# A minibinder against ribonuclease H

The target was ribonuclease H from the Bacteroidota/Chlorobiota group.

Target sequence: MTSEIIIKAYTDGSCHTKHKVGAWAAIIFTADEEIVLKSAELNTTNQRMELSAVLNVLDYLKTNKLNDSKIVIYTDSQYVVGIEGRMYKFKTQDYRTKNGEAIRNEDLVRKLVYFIENMNIYFVKVKAHQKETDTKNYNRFVDKLCRKLVREYVSENCKE

Starting binder: MSEVERILRRARSAEEAVRLLEERGYKDVEIAYSYNGTALALDKDGKVLGRARVSEELLRELR

Predicted starting complex, target first:
Amino acid sequence: MTSEIIIKAYTDGSCHTKHKVGAWAAIIFTADEEIVLKSAELNTTNQRMELSAVLNVLDYLKTNKLNDSKIVIYTDSQYVVGIEGRMYKFKTQDYRTKNGEAIRNEDLVRKLVYFIENMNIYFVKVKAHQKETDTKNYNRFVDKLCRKLVREYVSENCKE
Amino acid sequence: MSEVERILRRARSAEEAVRLLEERGYKDVEIAYSYNGTALALDKDGKVLGRARVSEELLRELR
Repeated sequence: MTSEIIIKAYTDGSCHTKHKVGAWAAIIFTADEEIVLKSAELNTTNQRMELSAVLNVLDYLKTNKLNDSKIVIYTDSQYVVGIEGRMYKFKTQDYRTKNGEAIRNEDLVRKLVYFIENMNIYFVKVKAHQKETDTKNYNRFVDKLCRKLVREYVSENCKE
Repeated sequence: MSEVERILRRARSAEEAVRLLEERGYKDVEIAYSYNGTALALDKDGKVLGRARVSEELLRELR
């Protein structure tokens, strides 16, 4: 009997507009482990943090040789999901806008397109609707962790 | 072909897929899509209930 191995990852990113301090967080469920990934940084944007959360999940999985599994990604980011729908356009236009300049976040967008093409990635479109589902709990977890990381970073860097 | 796979192939949206699956007694279903046009239906525990390649109409709706 074969049970299909599915890796689930819940992701979030946020950025404090005034201080430009951003953070991203993710929790990954493999067959054997729960893994939390997180970081905070200066001089970033909400979009870059949303991308970074997903990219760091995918990089972790590749580095740990889990990249052949089906990977189910939870993100509330319309920006990240919209990149998938525009992959053909990005590739045919070499990641450039109409005026010949690089698209916003080109560096991260290129990485995401590479991962989507080379890994077995699924983005969740309809989540379970019950209030006490794992999906609702873990989406809340990563959101709170992002907010905590931003607050801590601001506190540490504003109070020297 | 399983009933889950038939529903995934026929559904015109992820929301319709969930509705049809719930009518058949499946609960707490999640729907996920890959870039290449494959749909997964998952239960609350992450078990794959079924998978199918989706229609071109649905692929256009996802974009």

All structures and outcomes here came from prediction, not measurement, and may not reflect real binding.

## The binder's first and second strands

The first trial was E30L, in the binder's first strand. The glutamate made a salt bridge with the target's K8, hydrogen-bonded to Y74, T135 and the A128 backbone, and lay against Y74, K127 and A128. The predicted effect on binding, judged against the starting design, was a large reduction. Leucine kept only the contact with Y74, presumably because a hydrocarbon cannot satisfy those polar partners.

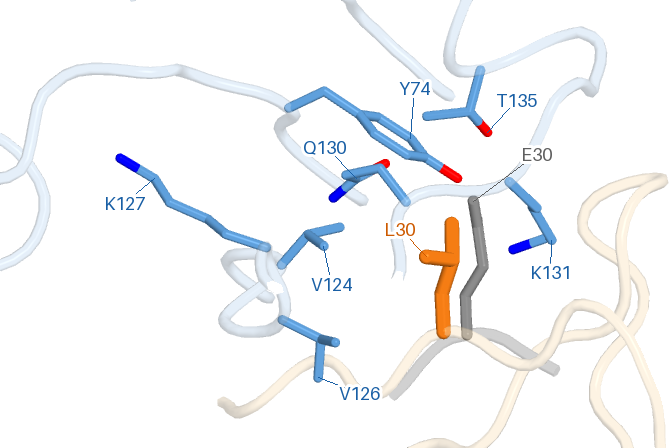
E30L near the target's Y74, K127 and T135, with the old side chain gray, the new one orange and target residues blue. Here and below, any dashes link polar atoms that lie close in one sampled model; the text counts only contacts that most of the models share.

Next came L42M, in the second strand, where leucine rested on the target's V72. Predicted binding was equivalent, and the leucine stayed. Methionine reached the same valine, suggesting that either hydrophobic side chain could cover it.

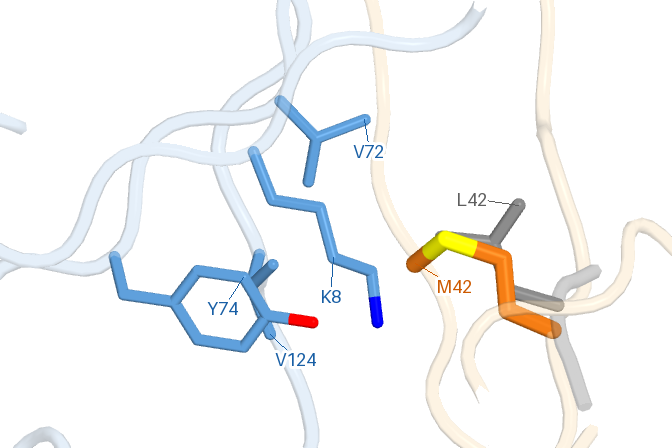
L42M beside the target's V72, Y74 and V124.

A32F changed a first-strand alanine that sat against the target's V124. It left the design a far weaker binder in the prediction, with no reliable placement on the target. There was probably no room for a ring so close to where the binder's strand paired with the target's.

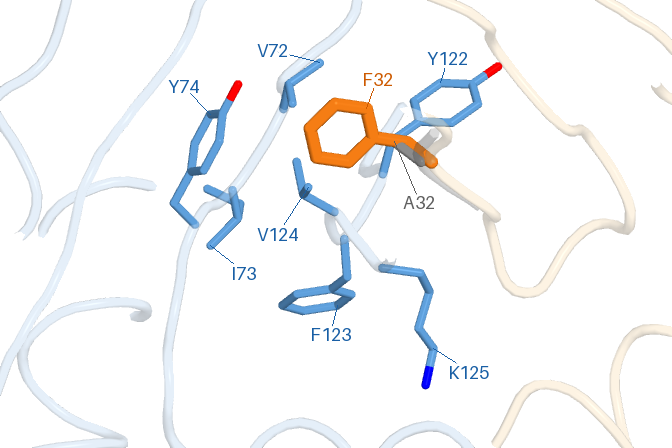
A32F laid onto the earlier pose, with the target's V72, Y122, F123 and V124.

## The loops flanking the first strand

D28N altered the loop leading into the first strand, where aspartate touched and hydrogen-bonded to the target's Q130. The computed effect on binding was neutral, and the mutation was not kept. Asparagine still touched Q130 without the hydrogen bond, so neither that bond nor the charge seemed to matter much.

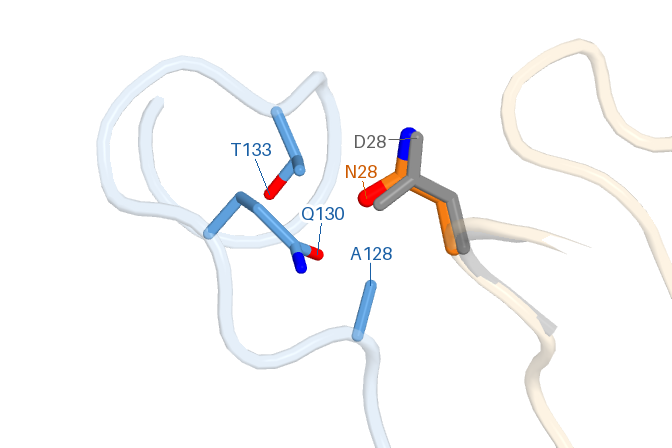
D28N near the target's A128, Q130 and T133.

D28P replaced the same aspartate, the partner of the target's Q130, with proline. Binding was predicted to be better, and this became the best design so far. Proline itself made no steady contact. The binder's A14, E15 and V18 left the target's V126, while its Y33 gained contact with the target's F123 and its R63 formed a salt bridge with E84. Proline restricts the backbone, and may have helped by stiffening the entry to the strand.

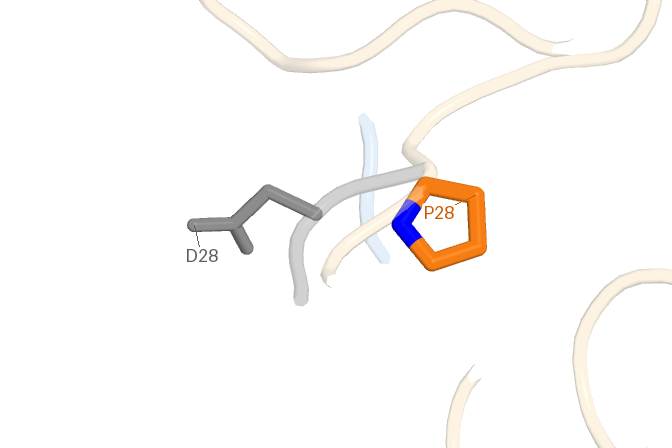
D28P, with the old binder laid onto the new pose and no target residue near enough to draw.

Y35W lay in the loop after the strand. The tyrosine nestled against the target's E84, M87 and I116, and its backbone hydrogen-bonded to E84. The mutation left the design a weaker predicted binder than the proline variant. Tryptophan kept all those interactions, so the contacts did not explain the loss; perhaps the larger ring fitted less comfortably.

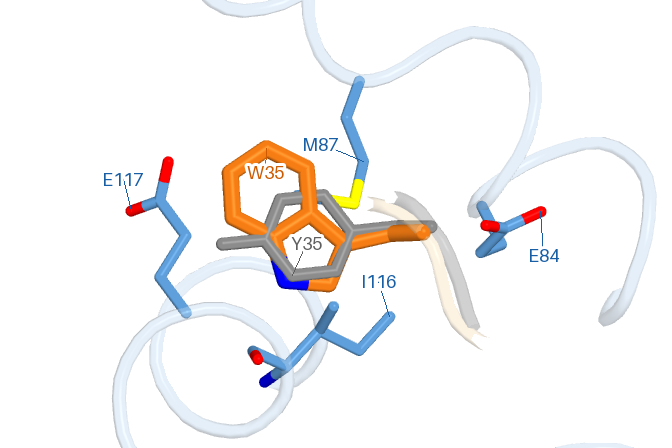
Y35W among the target's E84, M87, I116 and E117.

## The face of the binder's sheet

L40F changed a second-strand leucine lying against the target's K70 and Y122. The expected effect on binding was a large reduction. The model could not settle on a complex, leaving no contacts to read, but a rigid ring may have been too bulky for the space leucine filled.

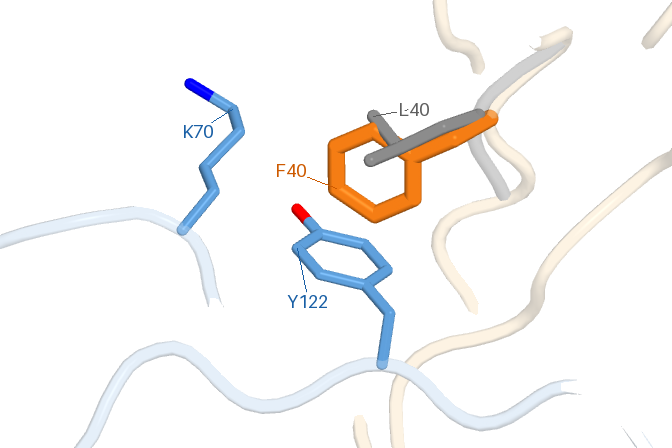
L40F laid onto the earlier pose, beside the target's K70 and Y122.

S34I replaced a first-strand serine that touched the target's Y122. Against the best design so far, its modelled binding was far worse. The binder docked differently, with isoleucine against the target's Y138 and F141. A branched hydrophobic side chain may have fitted poorly at the original site and favored another patch.

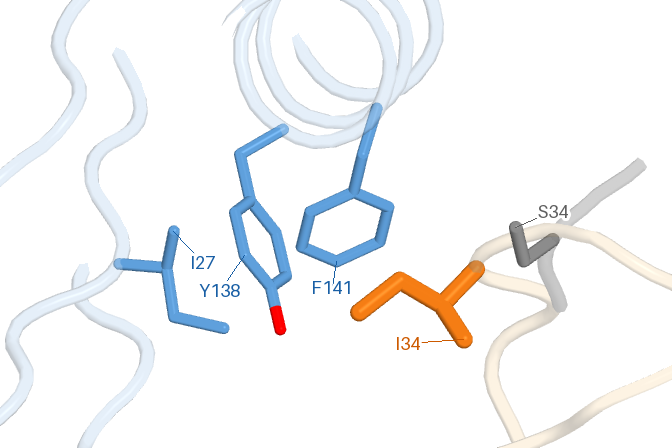
S34I near the target's I27, Y138 and F141, with the old binder laid onto the new pose.

E30G removed the glutamate side chain, which in the proline design leaned on the target's Y74 and hydrogen-bonded to Y74 and T135. This left the design a much weaker binder by prediction. Glycine held no steady contact, and its flexibility may also have loosened the strand. Since both leucine and glycine fared badly, the carboxylate itself was probably what mattered.

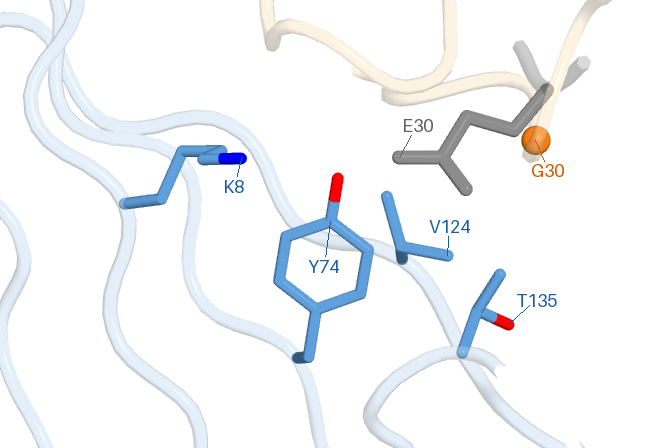
E30G with the target's K8, Y74, V124 and T135.

A32S added a hydroxyl to an alanine that now only grazed the target's V72, Y122, F123 and V124. The predicted effect was a large drop in binding. As with phenylalanine, no dependable pose emerged. The site appeared to be both tight and nonpolar, so that even a hydroxyl might be crowded and left without a hydrogen-bonding partner.

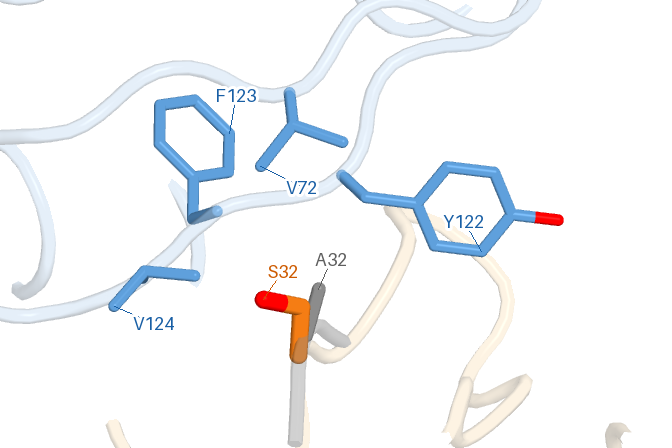
A32S laid onto the earlier pose, facing the target's V72, Y122, F123 and V124.

S34N returned to the serine beside the target's Y122. Its computed binding was better, and it joined P28 in the best design so far. Asparagine kept the Y122 contact, and elsewhere the binder's R51 gained a salt bridge with the target's E4. Given the isoleucine result, a modest polar side chain seemed to suit this spot, though the local contacts did not show why asparagine outdid serine.

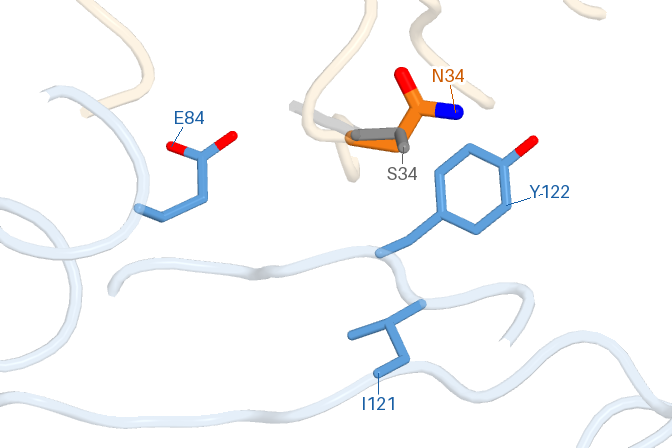
S34N near the target's E84, I121 and Y122.

## Around the target's E84 and Y74

Y35L changed the tyrosine that covered the target's M87 and I116 and hydrogen-bonded through its backbone to E84. It left the design a far weaker predicted binder. Leucine reached the same residues, but the pose shifted: the binder's R63 lost its bonds to the target's Q78 and E84, although the first strand gained contacts with V124 and K125. With tryptophan also worse, this patch seemed to prefer tyrosine's particular size and shape.

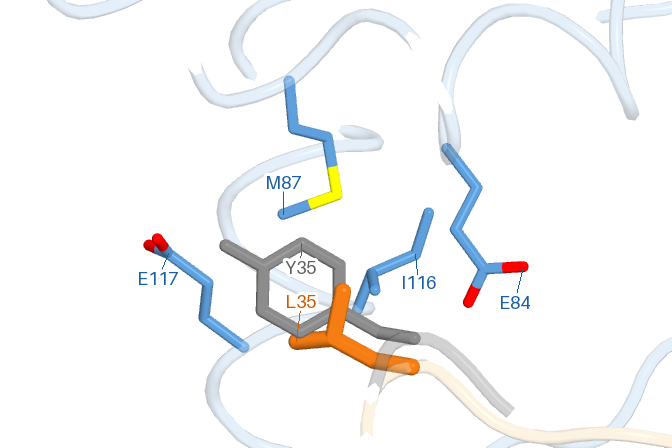
Y35L among the target's E84, M87, I116 and E117.

E30K reversed the charge of the glutamate that was hydrogen-bonded to the target's Y74 and T135. Judged against the best design so far, the modelled effect on binding was a reduction. Lysine merely brushed the target's Q130. Its amine cannot accept hydrogen bonds as a carboxylate does, and it was probably unwelcome near the target's K8.

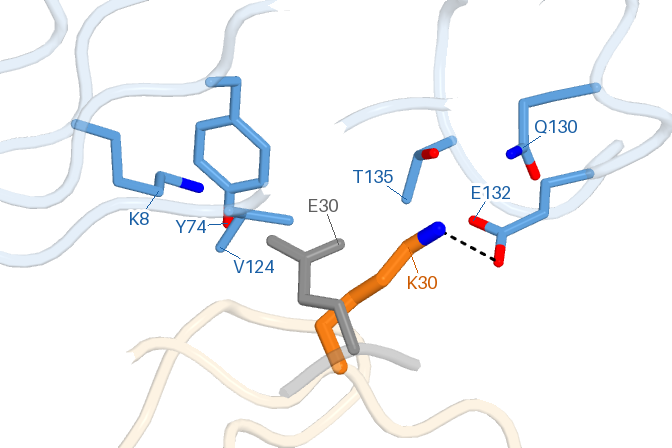
E30K with the target's K8, Y74, Q130 and T135.

R63D changed the binder's C-terminal arginine, which lay on the target's V81 and G85, formed a salt bridge with E84 and made a backbone hydrogen bond to Q78. Predicted binding was far worse. Aspartate retained only the G85 contact, and the binder's Y33 left the target's F123. The shorter side chain covered less surface, and its negative charge may have been repelled by the target's E84.

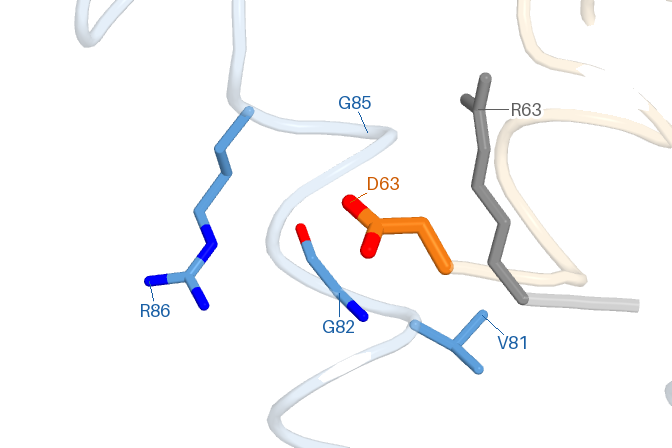
R63D near the target's V81, G82, G85 and R86, with the old binder laid onto the new pose.

Y33L replaced a first-strand tyrosine that rested on the target's F123 and paired with it backbone to backbone. The mutation left the design a stronger binder in the prediction, and was carried forward with P28 and N34. Leucine preserved the pairing and lay against the target's K125, while the binder's E30 regained K127 and the hydrogen bond to the A128 backbone. The smaller side chain may have let the strand seat better. The binder's R63 lost its bonds to Q78 and E84, so that salt bridge was apparently dispensable.

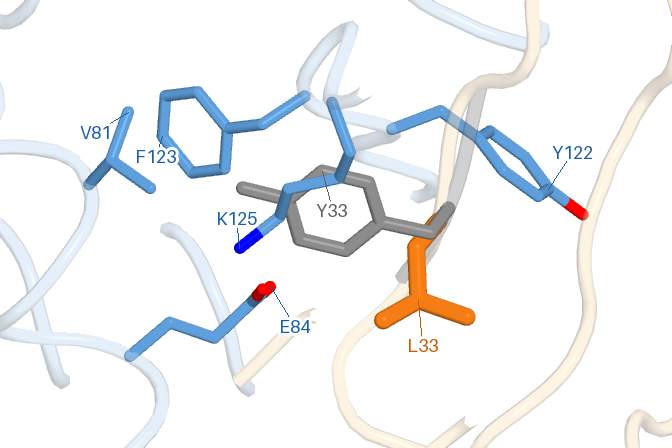
Y33L near the target's V81, E84, F123 and K125.

L33R then changed that leucine, with its backbone bond to the target's F123 and its contact with K125. The expected effect on binding was a large reduction. The binder adopted another pose, in which arginine only skimmed the target's F141. A positive charge beside the target's K125 was plausibly unfavorable where uncharged leucine and tyrosine had both been accommodated.

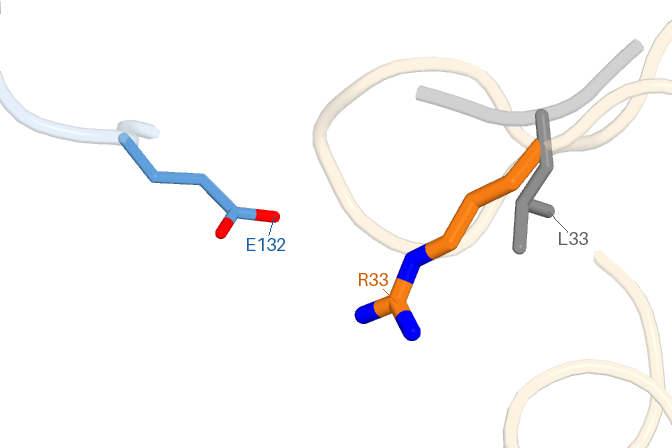
L33R near the target's E132, with the old binder laid onto the new pose.

## The side toward the target's D134 and V126

D45S removed a binder loop charge that sat close to the like charge of the target's D134. Computed binding was equivalent to that of the best design so far, and the aspartate stayed. Serine made only glancing contact with the target's K8. Any repulsion had probably been weak, as it often is on an exposed loop.

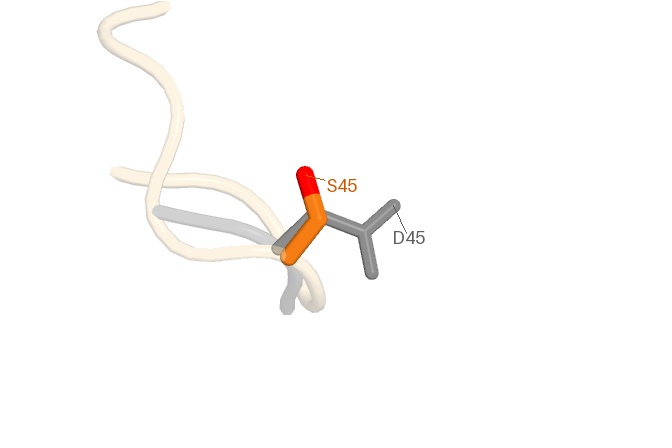
D45S, with no target residue near enough to draw.

I31L swapped isomers in the first strand, where isoleucine touched the target's V126 and its backbone hydrogen-bonded to K125 and V126. By prediction it left the design an equally good binder, and it was not adopted. Leucine reproduced every contact, suggesting that backbone pairing and a hydrophobic side chain mattered more than the exact branching.

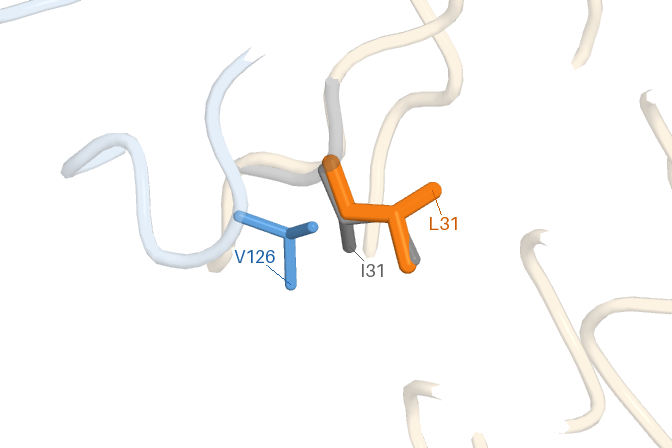
I31L against the target's V126.

E30K was tried again, now with L33 in place. Here the glutamate hydrogen-bonded to the target's Y74, T135 and A128 backbone, and also touched K127. The predicted effect on binding was a large reduction. Lysine lay on the target's V124, the pose shifted, and the binder's I31 lost its pairing with K125 and V126. New hydrogen bonds from the binder's N34 and D45 did not compensate. The penalty may have been greater this time because the glutamate had been more fully engaged.

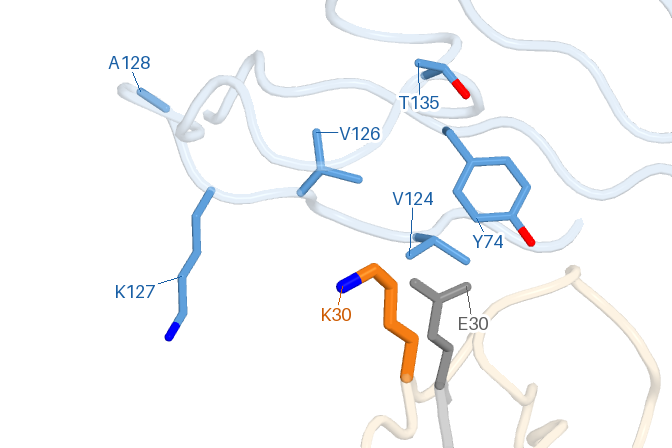
E30K with the target's Y74, V124, K127, A128 and T135.

## What the target wants from a binder

The best design overall carried D28P, Y33L and S34N, and was predicted to bind far better than the start, with a confidently modelled interface.

Final binder: MSEVERILRRARSAEEAVRLLEERGYKPVEIALNYNGTALALDKDGKVLGRARVSEELLRELR

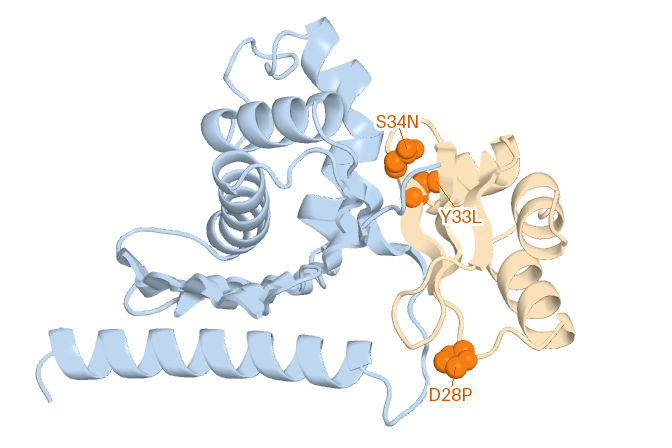
The whole final complex, with the target pale blue, the binder pale orange and the side chains that differ from the start as orange spheres.

The predictions favored a binder that extended the target's sheet, pairing the backbone of binder residues 31 and 33 with the target's F123, K125 and V126. Along that strand they favored glutamate at 30 for the target's Y74, T135 and A128 backbone, isoleucine or leucine at 31 against V126, alanine at 32 over Y122 and V124, leucine at 33 beside K125, and asparagine at 34 against Y122.

Around the strand, they preferred proline at binder position 28 and tyrosine at 35, on the target's E84, M87 and I116. Leucine suited position 40, against the target's K70 and Y122, and leucine or methionine suited 42, over V72. The choice between aspartate and serine at 45 made little difference.

The predictions weighed against giving up the binder's carboxylate at 30, adding bulk or polarity at 32, and putting phenylalanine at 40 or isoleucine at 34. They also disfavored tryptophan or leucine at 35, a positive charge at 30 or 33, and aspartate in place of the binder's terminal arginine.